The starting design was a 66-residue minibinder that laid two helices against a Flavobacterium lipoprotein. All the structures and outcomes described here were predicted computationally, and none was measured.

Target sequence: MKFTLLIFLLFCFGCETKKGNTTKDSKTKIKKFLIGDIDNDKIQDTAFVSLRDDEPIDLVSITFSKTIPGFNFESLGVHIQKVQDFNRDNSNEIMIFSRTHEGWWNEISIWSFYNKKWKEIAKTRAFISEDKDFENRIIKENDNYYLIGDDMWNEDDKGAFLKTRVKI

Starting binder: MSKEERAEEVKELKKMLKETIEFVQVLLKKLEEFAKEGDYENASKVASWLIGNFRNIARFIRKILQ

Backbone model:
């Protein structure tokens, strides 16, 4: 029952293994991401990502360095990177790119850690074929930041998706 | 767009179409299993994912036909 989607995960995870992995280990795979100082203690934090294979539906476990609480994410795999301090709490936020079960329609979300809790502060859907395409999805316009997605329902004259924007 | 650029685009679209069709087959089997077990909450999730994948299939075919 819990093995059915593993074949698709192997193909999707290919993009997340750009770190030059040479050994295939099918047991347990933990990915590490440097995510900056998310709790304002002047120490670099790390996120650890593993696939939960003991659930009936695909789940990713995200844990963190020190005593920062983790959480689970319904996903075929995630990539996490630091982004700037949008809420002016002297710690950077993180962006989570999440592969969904809808092919190239994936999720990009921005998360902040404050008051010892994680809060999702922005989310969008985007048609993304490579894990690099999401790096250009945060723009600054005047004094505001926006998360840029794709409009699943609307295309321009050339068949490219129209863009969406969510204020961060 | 050059003939060579269009040919590469169509080749990539056909690959994406094939991969999506294969994934739909996996999802259909999963939907059947959840439904047989009476797990309609997860069956509903899989059905929603199937809708998204069929949208992708239709778009890939439309772009191949352009």
């Amino acid at each position: 029952m819990k093995f059915t989607l593993l074949i698709f995960l192997l193909f999707c995870f290919g993009c997340e293994t750009k770190k030059g992995n040479t050994t295939k280990d099918s047991k347990t795979k933990i990915k590490k991401f440097l995510i900056g100082d998310i709790d304002n203690d002047k120490i670099q934090d790390t996120a650890f990502v593993s696939l939960r294979d003991d659930e009936p539906i695909d789940l990713v476990s995200i844990t963190f360095s020190k005593t920062i609480p983790g959480f689970n994410f319904e996903s075929l795999g995630v990539h996490i990177q630091k982004v700037q301090d949008f809420n002016r709490d002297n710690s950077n936020e993180i962006m989570i790119f999440s592969r969904t079960h809808e092919g190239w329609w994936n999720e990009i979300s921005i998360w902040s850690f404050y008051n010892k809790k994680w809060k999702e502060i922005a989310k969008t859907r985007a048609f993304i074929s490579e894990d690099k395409d999401f790096e250009n999805r945060i723009i600054k316009e005047n004094d505001n930041y926006y998360l840029i997605g794709d409009d699943m329902w609307n295309e321009d004259d050339k068949g490219a998706f129209l863009k969406t924007r969510v204020k961060i | 767009m050059s003939k060579e650029e269009r040919a590469e685009e169509v080749k990539e679209l056909k690959k994406m179409l094939k991969e999506t069709i294969e994934f739909v087959q996996v999802l259909l089997k999963k939907l059947e299993e959840f439904a047989k077990e009476g797990d309609y909450e997860n069956a509903s999730k899989v059905a929603s994912w199937l809708i998204g994948n069929f949208r992708n299939i239709a778009r890939f075919i439309r772009k191949i036909l352009q």

The binder's second helix did most of the touching. Its Trp49, Asn53, Asn56 and Phe60 followed the target's stretch from His101 to Trp105, while Arg59 and Arg62 formed salt bridges with target Glu155. From the first helix, Met16 leaned on the target's Trp104 and Phe127. Each step altered the parent, meaning the best design so far, and was judged against it.

The first step was F23L/L27P. Binder Phe23 had rested on target His101, which Leu27 only grazed. The variant was expected to be a much weaker binder, and no reliable pose emerged. Proline lacks the backbone NH that a helix needs, making it the likelier culprit, although the substitutions were not separated here.

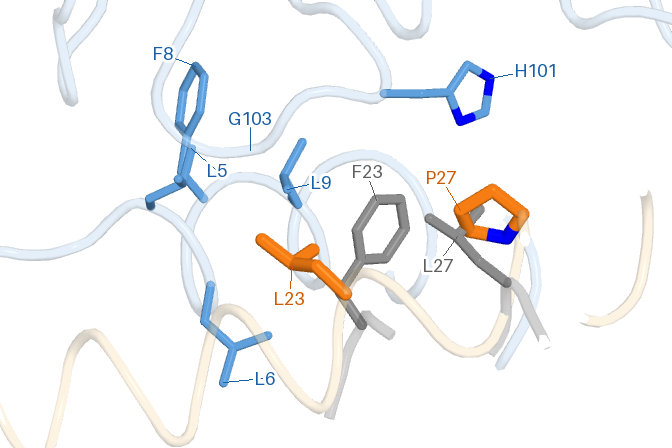
F23L/L27P near target His101 and Gly103, with old side chains in gray, new ones in orange and target residues in blue. The close-ups each come from a single predicted structure, whose polar contacts are dashed; the text goes by what most predictions agree on, which may be fewer bonds.

F23A removed the same ring from target His101. It was predicted to be tolerated, with no real gain, so the parent stayed. Ala23 had no lasting contact, suggesting that the ring contributed little in this design.

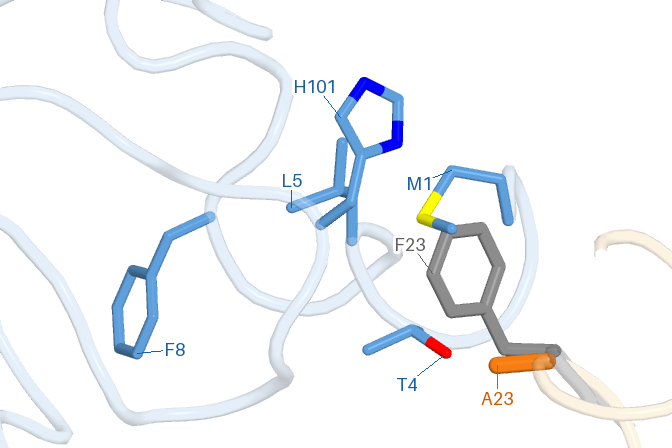
F23A beside the target's His101, Leu5 and Phe8.

N56D changed a binder residue that hydrogen-bonded to the target's Trp105 and Glu102 backbone. It ranked far higher and became the parent. Asp56 kept the bond to Trp105 and traded the Glu102 backbone for that of Trp104. A carboxylate accepts hydrogen bonds more strongly than an amide, which probably suited the NH groups on offer here.

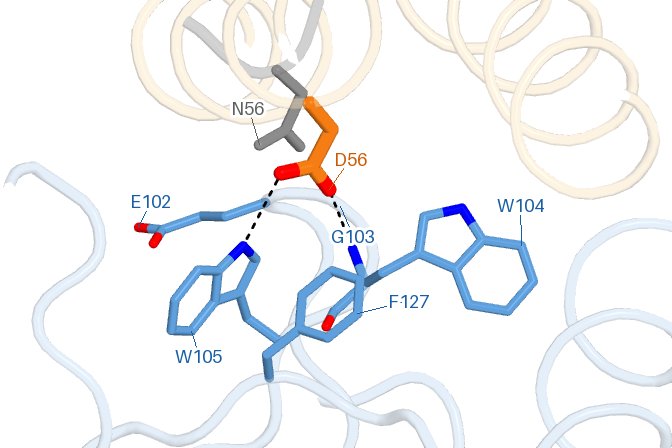
N56D among target Glu102, Gly103, Trp104 and Trp105.

Next came K29E/R59F/F60P. Binder Lys29 had no regular partner, but Arg59 engaged the target's Glu155, Gly159 and Phe161, and Phe60 lay against its Trp104 and Phe127. The combination was predicted to be severely damaging and gave no dependable pose. Losing a salt bridge, losing an aromatic ring and putting proline in a helix could each have contributed.

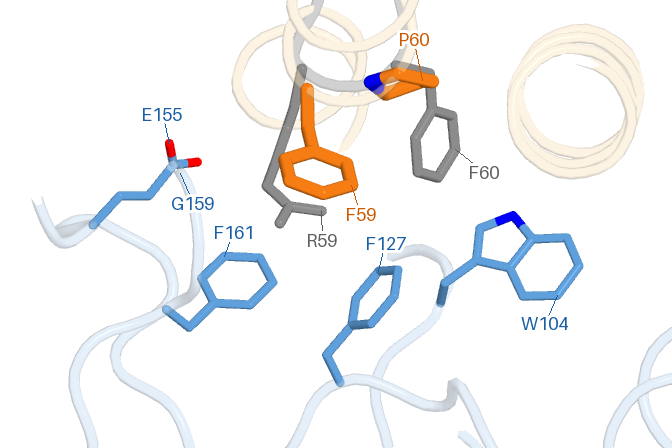
R59F/F60P overlaid on the parent's pose, with target Trp104, Phe127, Glu155 and Phe161.

In R55H/D56N/L65K, binder Arg55 had lain along target Met152 and Trp153, Asp56 had bonded to Trp104 and Trp105, and Leu65 had no steady contact. The variant ranked far lower. His55 kept the arginine's partners and added target Trp105 and Phe161, while Asn56 lost the bond to Trp105. Undoing N56D plausibly explained much of the drop.

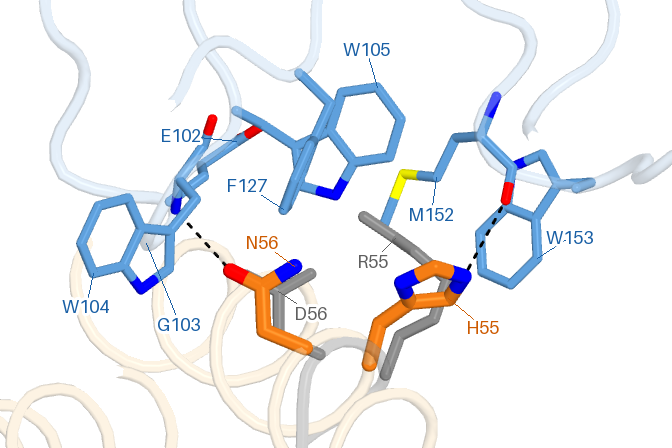
R55H/D56N with the target's Trp104, Trp105, Met152 and Trp153.

E22R/V26S/D56S replaced the same aspartate, along with binder Glu22 and Val26, which had no settled contacts. A weaker binder was expected. The pose moved, Arg22 reached target Ile7 and Phe11, and Ser56 bonded to the target's Gly103 backbone instead of the tryptophans. Short, neutral serine may have been a poor stand-in for aspartate, though it was not tested alone.

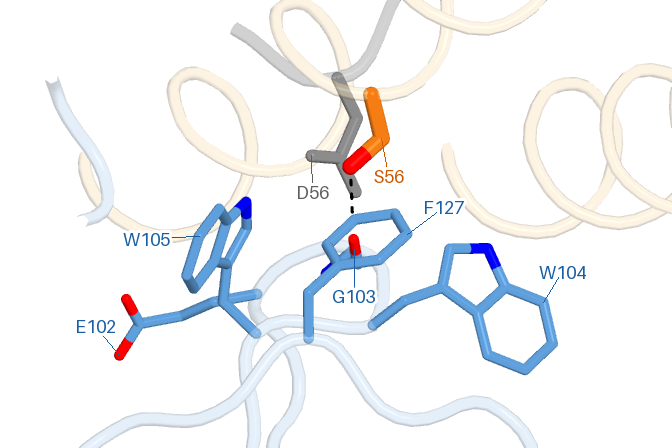
D56S next to target Gly103, Trp104 and Trp105.

M16Q/F23G/R55I altered the binder's contacts with target Trp104 (Met16), Phe13 and His101 (Phe23), and Met152 and Trp153 (Arg55). It was predicted to be highly damaging. In a shifted pose, Gln16 still met Trp104, Gly23 merely brushed target Leu5, and Ile55 kept only Trp153. Glycine may have loosened the helix, and isoleucine's side chain could not hydrogen-bond to the Met152 backbone.

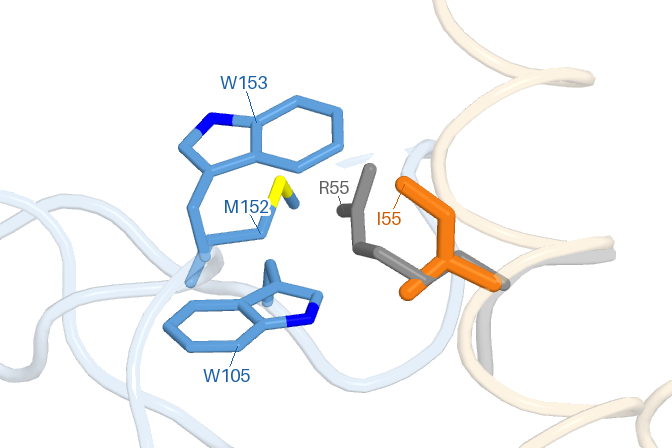
R55I facing the target's Trp105, Met152 and Trp153.

G52V added a side chain where binder Gly52 had scarcely reached target Glu102. It ranked lower. Val52 nestled against the target's Glu102, Trp105 and Met152, but binder Asp56 lost its bond to the Trp104 backbone. The added bulk may have disturbed this parent's fit.

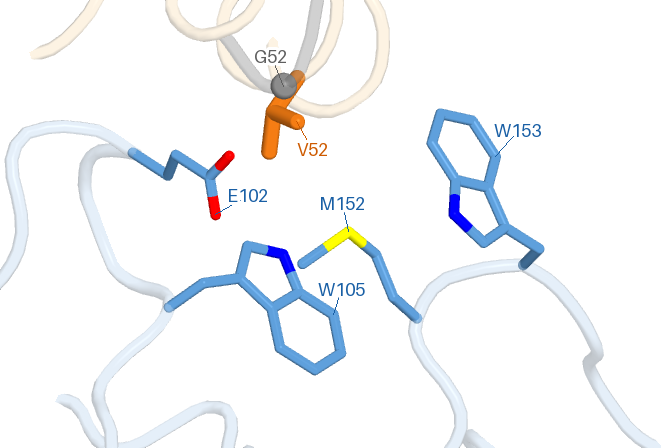
G52V amid target Glu102, Trp105 and Met152.

F23L was then tried alone, replacing a ring that in this parent touched target Phe13 and His101. It was expected to be a weaker binder. Leu23 turned to target Leu76 instead. Since alanine had been tolerated earlier, the contacts offered no clear explanation.

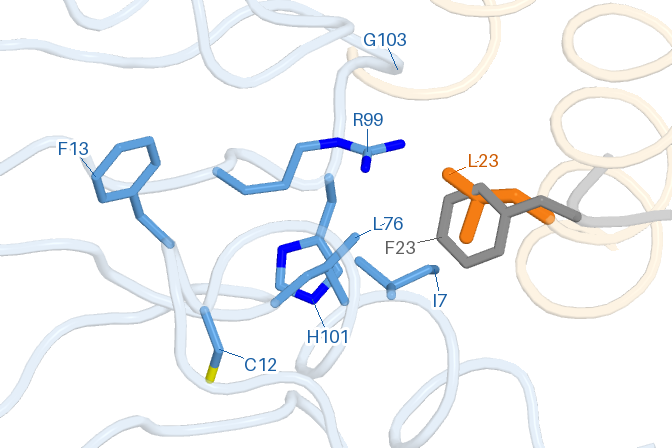
F23L with the target's Phe13, Leu76 and His101.

V26F/R62Y changed binder Val26, which had no consistent partner, and Arg62, which paired with target Glu155. The pair was predicted to be damaging. Phe26 found target Phe13, but Tyr62 held on to nothing. The lost salt bridge probably outweighed the new packing.

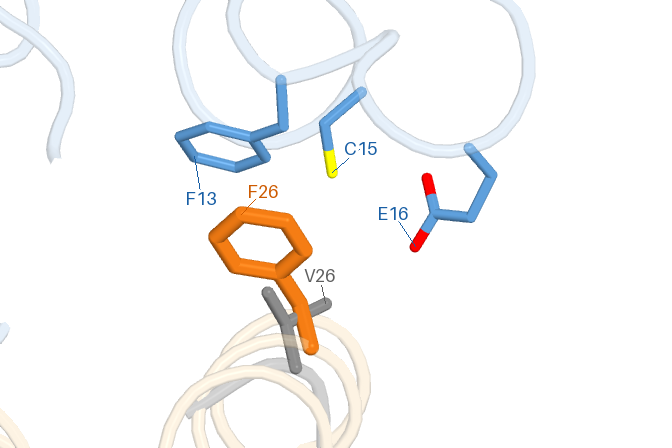
V26F near target Phe13, Cys15 and Glu16.

R55K swapped the binder arginine that lay on target Met152 and Trp153 and bonded to the Met152 backbone. It ranked about level, and the parent was retained. Lys55 reproduced those contacts, presumably because it also offers a long hydrocarbon stem with a hydrogen-bond donor at the tip.

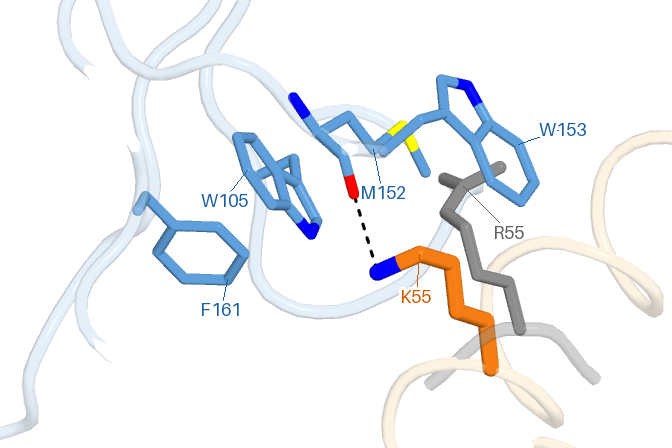
R55K alongside the target's Met152 and Trp153.

E19Q/F60L involved binder Glu19 and Phe60, both of which touched target Trp104, with Phe60 also meeting Phe127. The variant was expected to bind more weakly. The pose changed, and although Gln19 stayed on Trp104, Leu60 hardly reached it and lost Phe127. Leucine was probably too small to span this aromatic patch.

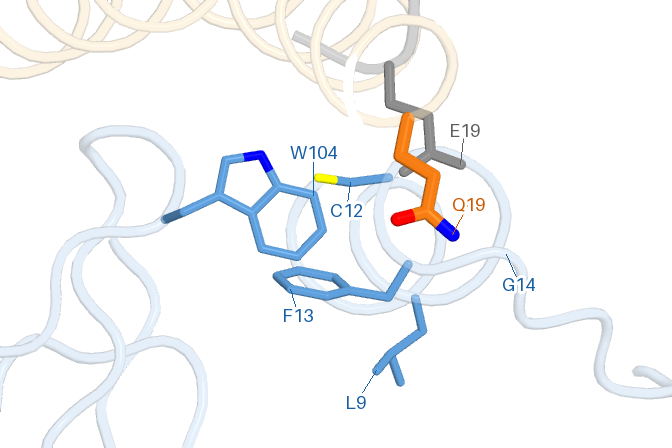
E19Q beside target Trp104 and Phe13.

In E12H/F23L/I61L, binder Glu12 and Ile61 had no persistent contacts, while Phe23 sat against target Phe13 and His101. The set was predicted to be advantageous and became the parent. His12 packed against target Ser129 and hydrogen-bonded to it, Leu23 met Leu76, and Leu61 stayed off the target. Binder Met16 also reached Ser129, and Lys30 bonded to the target's Pro56 backbone, while Asp56 gave up its Trp104 backbone bond. Because F23L alone had ranked lower, His12 was an appealing explanation, but nothing isolated it.

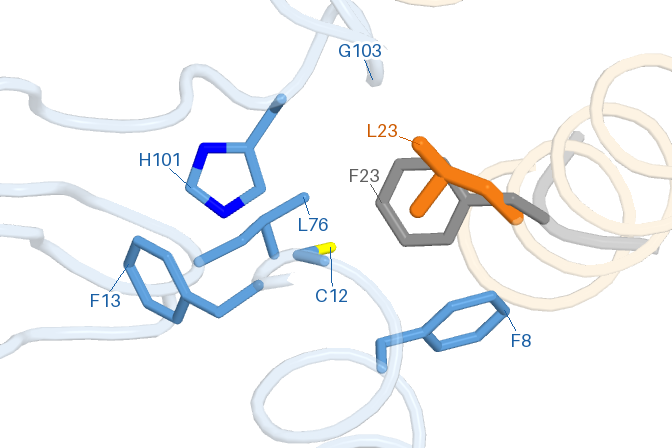
F23L in the new variant, with target Phe13, Leu76 and His101.

G52V/R55K revisited binder Gly52, still only skimming target Glu102, and Arg55, now resting on Met152 and Trp153 without a hydrogen bond. This variant was expected to be a stronger binder and was carried forward. Val52 packed against Glu102 and Met152, and Lys55 restored the bond to the Met152 backbone. Neither substitution had helped alone in the earlier parent. Perhaps the slimmer lysine left room for valine, or valine cost less now that the binder's bond from Asp56 to the Trp104 backbone was already gone.

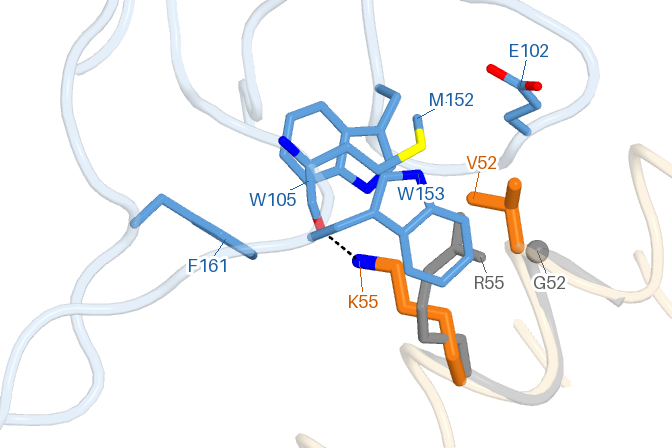
G52V/R55K against the target's Glu102, Met152 and Trp153.

M16F/N53Q/K63T replaced binder Met16, which touched target Trp104, Phe127 and Ser129, together with Asn53 and Lys63, which bonded to the target backbone at His101 and Gly159, respectively. It ranked much lower. Phe16 kept only Trp104, Gln53 bonded to the Glu102 backbone instead, and Thr63 fell short of a bond to Gly159. Binder His12 also lost Ser129. The original side chains apparently fitted better, though the blame could not be divided.

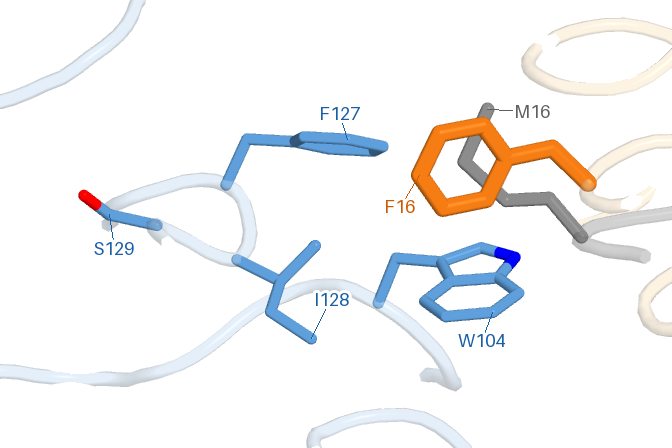
M16F near target Trp104, Phe127 and Ser129.

R59K changed the binder arginine that paired with target Glu155, bonded to the Gly159 backbone and lay on Phe161. It was predicted to be tolerated without improving on the parent, which stayed. Lys59 preserved these interactions, although binder Lys63 lost its own bond to Gly159. A long, positive side chain seemed to be enough.

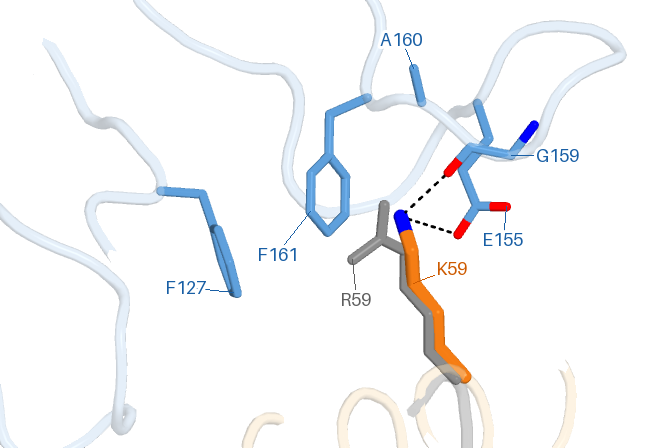
R59K with the target's Glu155, Gly159 and Phe161.

The best design overall came from the G52V/R55K step and carried E12H/F23L/G52V/R55K/N56D/I61L. It ranked far above the start, with a confidently predicted interface.

Final binder: MSKEERAEEVKHLKKMLKETIELVQVLLKKLEEFAKEGDYENASKVASWLIVNFKDIARFLRKILQ

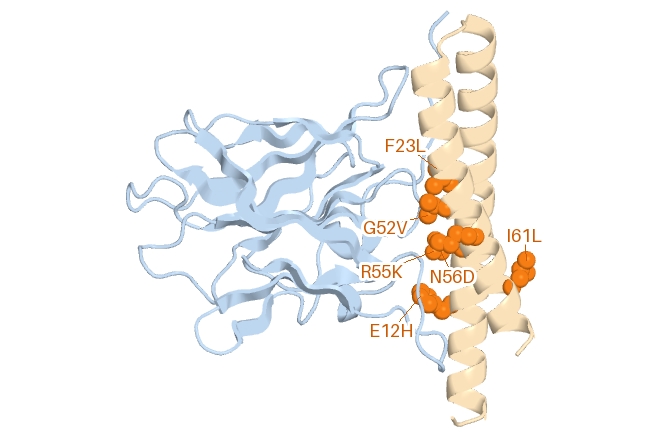
The final complex, with the target in pale blue, the binder in pale orange and side chains that differ from the start as orange spheres.

For this target, the predictions favored aspartate at binder position 56, accepting a hydrogen bond from target Trp105. That was the only substitution to help on its own. Around it, they favored a large aromatic ring at 60 and a flexible methionine at 16 against the target's Trp104 and Phe127, though this evidence came from combined substitutions. Long, positive side chains suited binder positions 55, 59 and 62, the first lying along target Met152 and Trp153 and the others pairing with Glu155. Lysine served as well as arginine at 55 and 59.

The best design also kept binder Asn53 and Lys63 bonded to the target backbone, with Trp49 and Phe34 around target Ile57 and Lys45 paired with Glu74, although those last three were never varied. Binder His12, Leu23 and Val52 were favored only in combination. The predictions argued against proline in the helices, a neutral residue at 56, a smaller one at 60 and removing the positive charges facing Glu155. They also showed that extra packing alone did not ensure a higher rank.